The target was a cupin from Pseudomonadota, possibly one domain of a larger protein. Its binding site combined strands and loops bearing aromatic and acidic side chains with a helix near the C terminus, where aliphatic residues lay among basic ones.

Target sequence: MPRQQFDPTLIQLFTAETARDWMEWSGFALADVVNEDETPAAKLGAVGFVKAPKGARSDFDFPYDEVVIVTKGRCRVRSMSGVVTAGPGEVIYLPAHLAGTFEAADDLELVYVASSPYGEANRAIKAQLLAAARQ

The starting binder was a nanobody of 114 residues: QVQLQESGGGLVQAGGSLRLSCAASGSLPINNGMGWYRQAPGKQREFVAISVDDDTDYAGSVKGRFTISRDNAKNTVYLQMNSLEPEDTAVYYCNVRSLTSDYWGQGTQVTVSA

Backbone model:
């Protein structure tokens, strides 16, 4: 099935079951359903789904703010601010530039919403990593 | 927090091929680059290839002959080396980096005989 395209002029339903183009990394699977690079008229940087098995773990340091809304299982976030855990129906706010570690404490499903600029921020990180490789 | 294990090195005749693998374990940073460097005796370590998401970059001396790829489900990066030349002889190192961290493997020897 083709990926459902986001149209910012319509009320649309997105579900994890119909999401496409999942990117996998370190046990996490992520799929954007709204992305400002694909739809410049969008007012949010990105909206998407995550699935991960218990024990998946990743370090993060985002250049944008992000909200995480847990729909199944539990996650644990560690940072200099301490430890936060969240289960279904609970929300974590991840401030820009506050590094931490994200862990799936159970088989995990969640929705994320990232602030703008999202695409420009990610491209800047990519460009820096590519440039640093040659030094 | 990240450990890297290279494999696939060895001795090969000029014109031959080798495939290097590097398995990463531990807490991989989101927004990372995985890549390969090499160091010949008496020379400085030099860049070979990097993969950041779908983007790749190569040193000019290997472009067209080497291909980097990733298997994100296995946290593994590969280097397919074709049309090998004696000047490709070196210890090849796997690297994983983020904006704030930099991890290296122990290296694997590649020797290309004339």

Both chains are numbered sequentially, without an antibody numbering scheme. Every structure described here, and every gain or loss, was computed rather than measured.

At the outset, the binder's CDR1 formed backbone hydrogen bonds with target S58 and D59, while CDR2, CDR3 and part of the framework lay against the helix. Each step was made on the template, the best design up to that point.

The first step combined L28I and D53Q. Binder L28 had hydrogen-bonded through its backbone to target S58 and D59, and D53, in CDR2, had rested against target K126. The pair scored above the starting design and became the template. I28 kept both bonds, Q53 stayed on K126 while reaching the backbone of target N122, and binder D54 gained a salt bridge to K126. The added polar contacts may explain the gain, although neither replacement was tested alone.

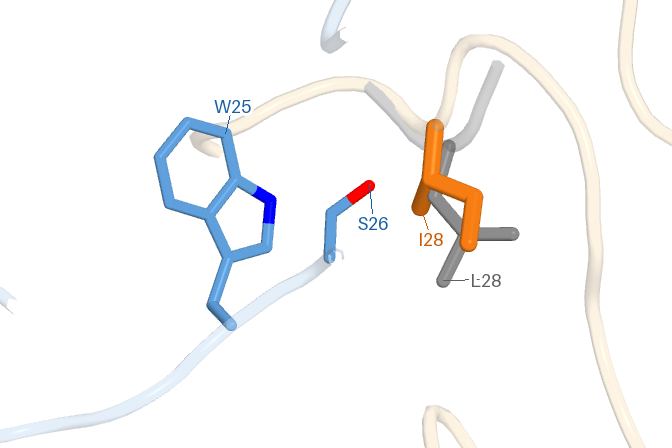
L28I beside target W25 and S26, with the old side chain gray, the new one orange and target residues blue. Only one of the repeated predictions is pictured each time, with dashes for its possible hydrogen bonds; some don't hold up in repeat predictions, and the text doesn't count them.

Next came I28A and V52N. Binder I28 held the backbone bonds to S58 and D59, and V52, in CDR2, lay against K126, L129 and L130 of the target helix. The variant ranked far lower, and no reliable binding pose emerged. An amide would be expected to suit those leucines poorly, but shortening residue 28 could also have been responsible.

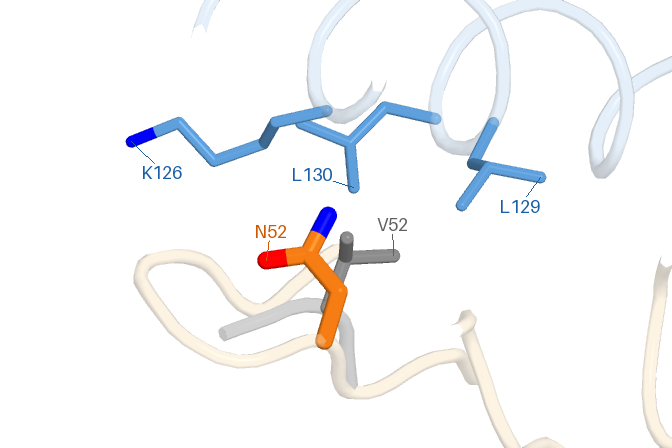
V52N, laid onto the earlier design's pose, with target K126, L129 and L130.

S27Q replaced a CDR1 serine that touched target R57 and hydrogen-bonded to D59, including its backbone. The replacement was predicted to be deleterious. Glutamine retained R57 and bonded to target D59 and T101, but no longer to the D59 backbone, and neighboring I28 lost its own bond there. The longer side chain apparently disturbed the close pairing of the two chains.

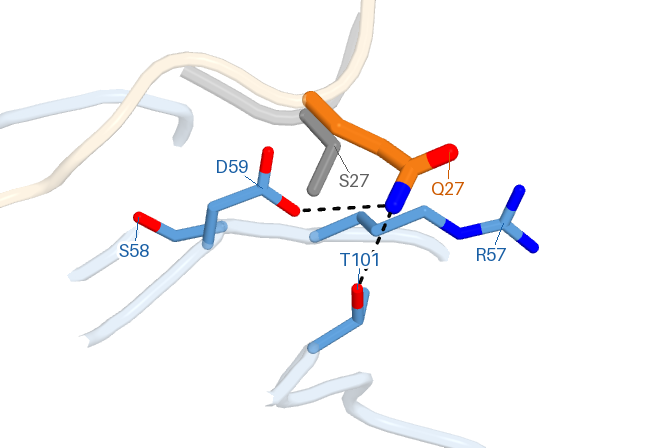
S27Q with target R57, S58, D59 and T101.

I28R was then joined with S98V, altering the backbone partner of target S58 and D59 and a CDR3 serine that only grazed target L129. This design scored far below the template. Its placement on the target was too uncertain for contacts to be assigned, so the effect of the new charge could not be separated from that of the branched valine.

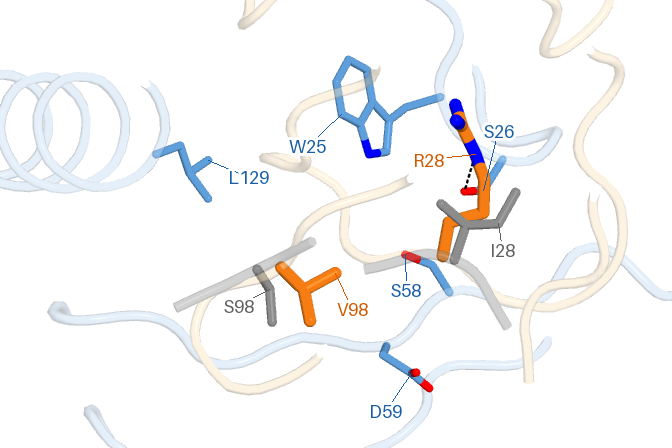
I28R and S98V with target W25, S26, S58, D59 and L129.

The same two positions, one bonded to S58 and D59 and the other at the edge of L129, next received I28T and S98R. The result ranked lower than the template. R98 formed a salt bridge with target D59, but T28 lost its backbone bond to that residue, and binder I30 and N31 came away from target F60 and I125, respectively. The new ion pair seemingly did not compensate for a loosened CDR1.

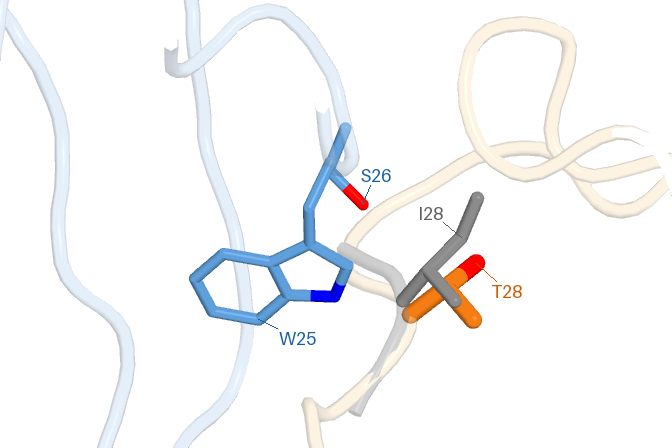
I28T with target W25 and S26.

I30D put a carboxylate in place of the CDR1 isoleucine that packed against target W25, F60 and F62 and shared a backbone bond with D59. It scored below the template. Aspartate preserved that bond and touched D59 and F60, but gave up W25 and F62. The likely cost was lost nonpolar contact, compounded by a negative charge placed near target D59 and D61.

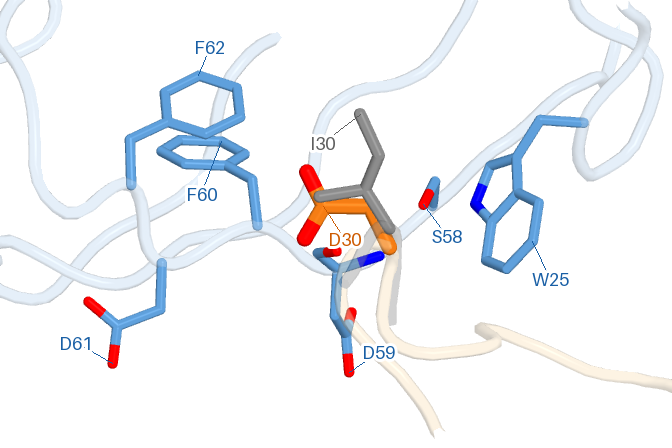
I30D with target W25, S58, D59, F60, D61 and F62.

Two tyrosines entered together as N32Y and R97Y. Binder N32 had only skimmed target W25 and L129, whereas R97, in CDR3, had lain on L129 and bonded to the backbone of A132. The combination was predicted to be deleterious. Y32 packed on W25, Y97 stayed on L129 and bonded to its backbone in place of A132, and binder Q53 lost its link to N122. The rings may have displaced better interactions than they supplied.

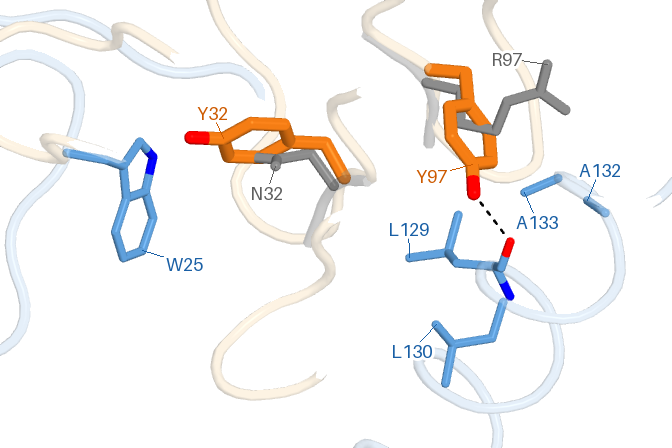
R97Y and N32Y with target W25, L129, L130, A132 and A133.

Another step paired I28R with T100Y, changing the residue bonded to target S58 and D59 and a CDR3 threonine in marginal contact with target D61. The design ranked far lower and yielded no dependable pose. Both arginine variants at position 28 had now behaved this way, which cast suspicion on that side chain, although each carried a second replacement.

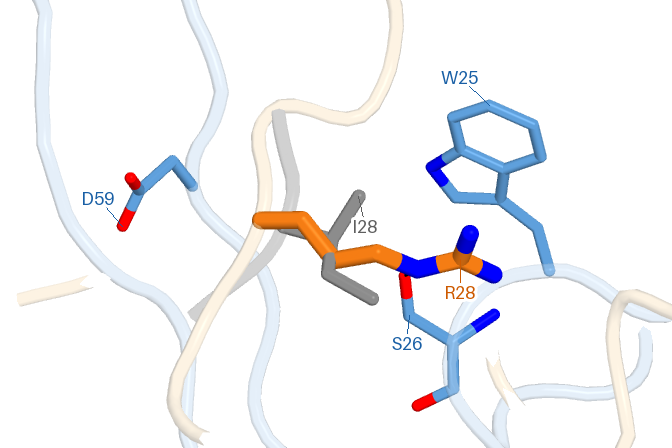
I28R with target W25, S26 and D59.

N32Y was then examined alone, replacing the asparagine at the fringe of target W25 and L129. It scored below the template. The tyrosine merely brushed target D61 and L129. Binder N31 gained a bond to the D61 backbone, but I28 and I30 lost their backbone bonds to D59, and I28 also released S58. Across both Y32 variants, the ring seemed hard to accommodate without disturbing other contacts.

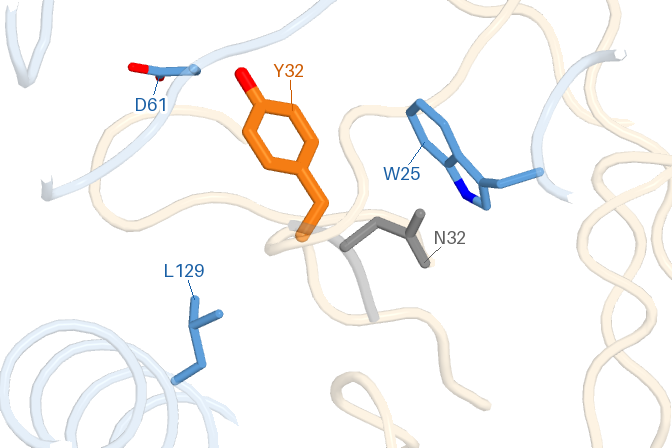
N32Y with target W25, D61 and L129.

P29S exchanged a CDR1 proline that made only glancing contact with target W25, S58 and D59. The variant ranked lower. S29 settled against D59 and binder S27 bonded to target R57, but I30 lost F60, F62 and its backbone bond to D59, touching target M23 instead. Proline restricts backbone rotation, and it had probably helped to hold its neighbor in the aromatic patch.

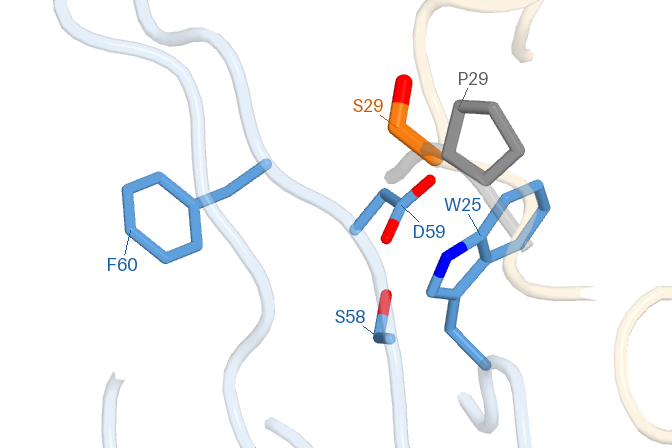
P29S with target W25, S58, D59 and F60.

G26A and S27M changed adjacent CDR1 residues, a glycine that scarcely reached target R57 and the serine bonded to D59. Together they were predicted to be deleterious. The binder shifted, neither new residue kept a stable target contact, I28 lost both backbone bonds, and I30 left W25. Removal of the serine hydroxyl or of glycine's conformational freedom could have unseated the loop.

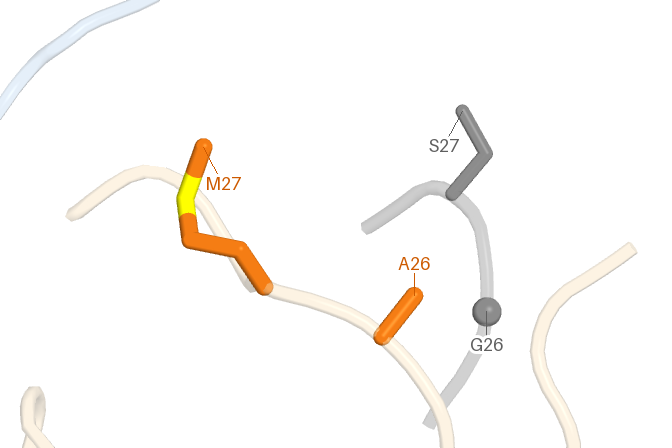
S27M and G26A, with the earlier binder laid onto the new pose and no target residue near enough to draw.

G26E was combined with R97W, replacing the glycine near target R57 and the arginine that engaged L129 and A132. The design scored below the template. In a shifted pose, E26 had no persistent partner and W97 lay on target A132 and A133. CDR1 moved toward target D21, M23 and E24, losing the I28 backbone bonds and the contact of I30 with W25. The recurrence of these losses suggested a structural role for G26, though it was never replaced alone.

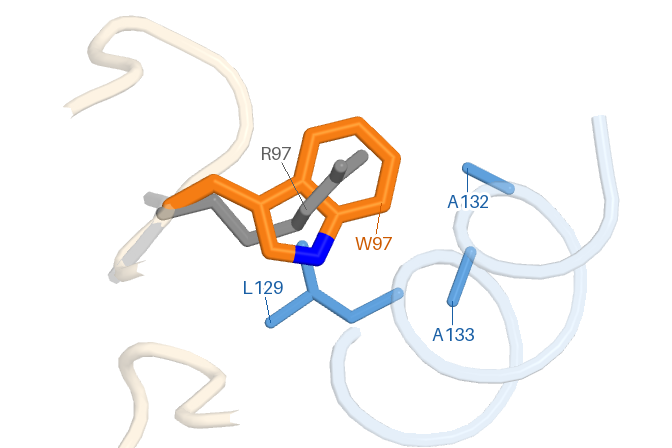
R97W with target L129, A132 and A133, the earlier binder laid onto the new pose.

I28M and I50R altered the backbone partner of S58 and D59 and a CDR2 isoleucine resting on target A133. This pair ranked lower than the template. M28 kept both bonds and R50 still touched A133, but three binder contacts along the helix disappeared: Q53 with N122, Y58 with R134, and R97 with L129. Their location pointed tentatively to R50, a long cation introduced near target R134.

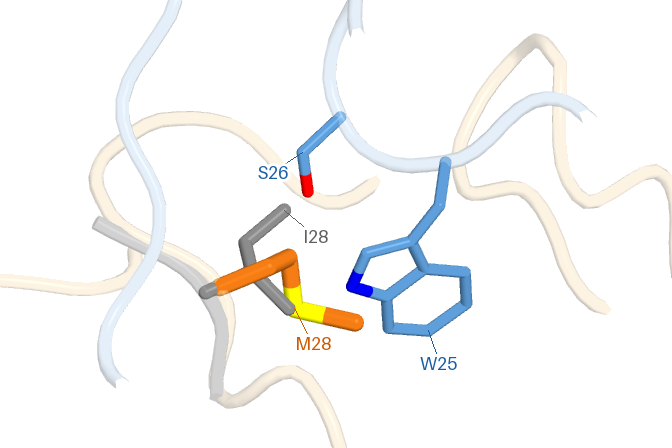
I28M with target W25 and S26.

I30W and D55T followed. Binder I30 had occupied the patch formed by target W25, F60 and F62, and D55, in CDR2, had formed a salt bridge with K126. The variant scored above the template and took its place. W30 kept the D59 backbone bond and, though it gave up F60, spread across target W25, F28, L30, S58 and F62. T55 hydrogen-bonded to K126 and also touched L130. Broader nonpolar contact was a plausible benefit at both positions, and their contributions were not separated.

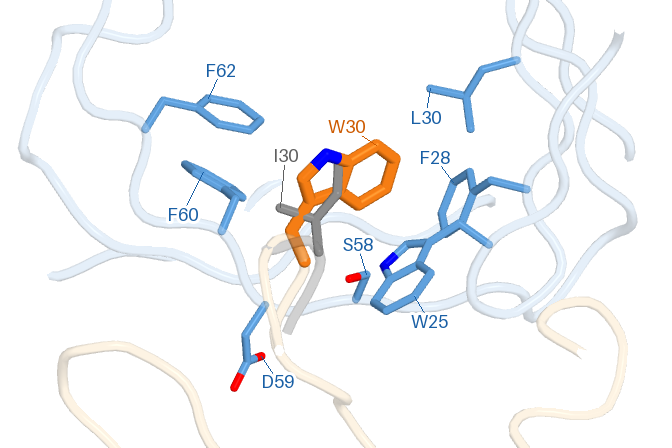
I30W with target W25, F28, L30, S58, D59, F60 and F62.

On this template, S98M lengthened the CDR3 serine that lay just within reach of target L129. The replacement was predicted to be strongly deleterious. Methionine made no closer contact with L129, while binder I28 and W30 both lost their backbone bonds to D59, and W30 left target L30 and touched M23. As may have happened with valine and arginine, a larger residue here appeared to disturb the placement of CDR1.

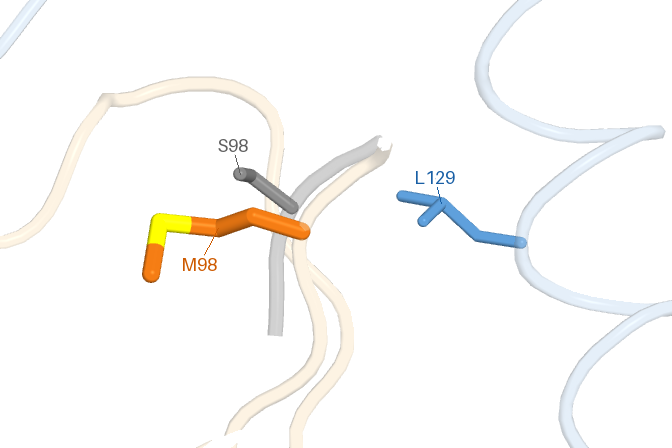
S98M with target L129.

N31S shortened a CDR1 asparagine that by then hydrogen-bonded to target N122 and packed on I125. It ranked higher and became the template. Serine kept only the I125 contact, and binder N32 came away from target W25, but W30 gained contact with target S26 and a backbone bond to S58. The smaller neighbor may have allowed the tryptophan to seat more fully.

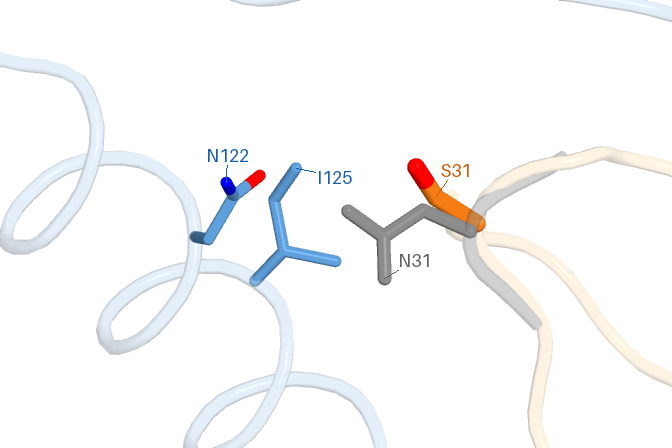
N31S with target N122 and I125.

This was the best design overall. Carrying L28I, I30W, N31S, D53Q and D55T, it ranked far higher than the starting nanobody, and its interface was predicted with confidence.

Final sequence: QVQLQESGGGLVQAGGSLRLSCAASGSIPWSNGMGWYRQAPGKQREFVAISVQDTTDYAGSVKGRFTISRDNAKNTVYLQMNSLEPEDTAVYYCNVRSLTSDYWGQGTQVTVSA

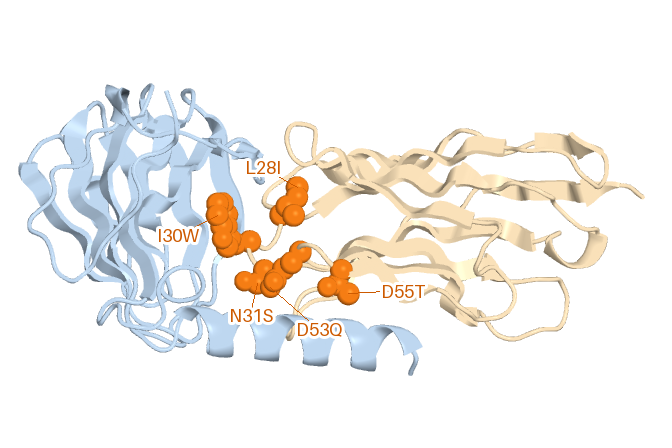
The final complex, with the target pale blue, the binder pale orange and side chains differing from the start as orange spheres.

The predictions favored a binder whose CDR1 paired with target S58 and D59 through the backbones of residues 28 and 30. The preferred loop had serine at 27, isoleucine at 28, proline at 29, a large aromatic side chain at 30 against target W25, F28, L30 and F62, and a small residue at 31. Along the helix, the best design placed nonpolar I50 and V52 on target A133, L129 and L130, and surrounded K126 with polar Q53, D54 and T55, while R97 bonded to the A132 backbone. Binder Y37, F47, D57, Y58 and L99 also held the helix but were never varied.

The predictions disfavored a carboxylate at binder position 30, longer side chains at 27, tyrosine at 32 and enlargement of S98. Less certainly, because they appeared only in pairs, they argued against replacing G26 or R97, arginine at 28 or 50, and asparagine at 52. New contacts did not make up for disrupting the backbone pairing at target D59.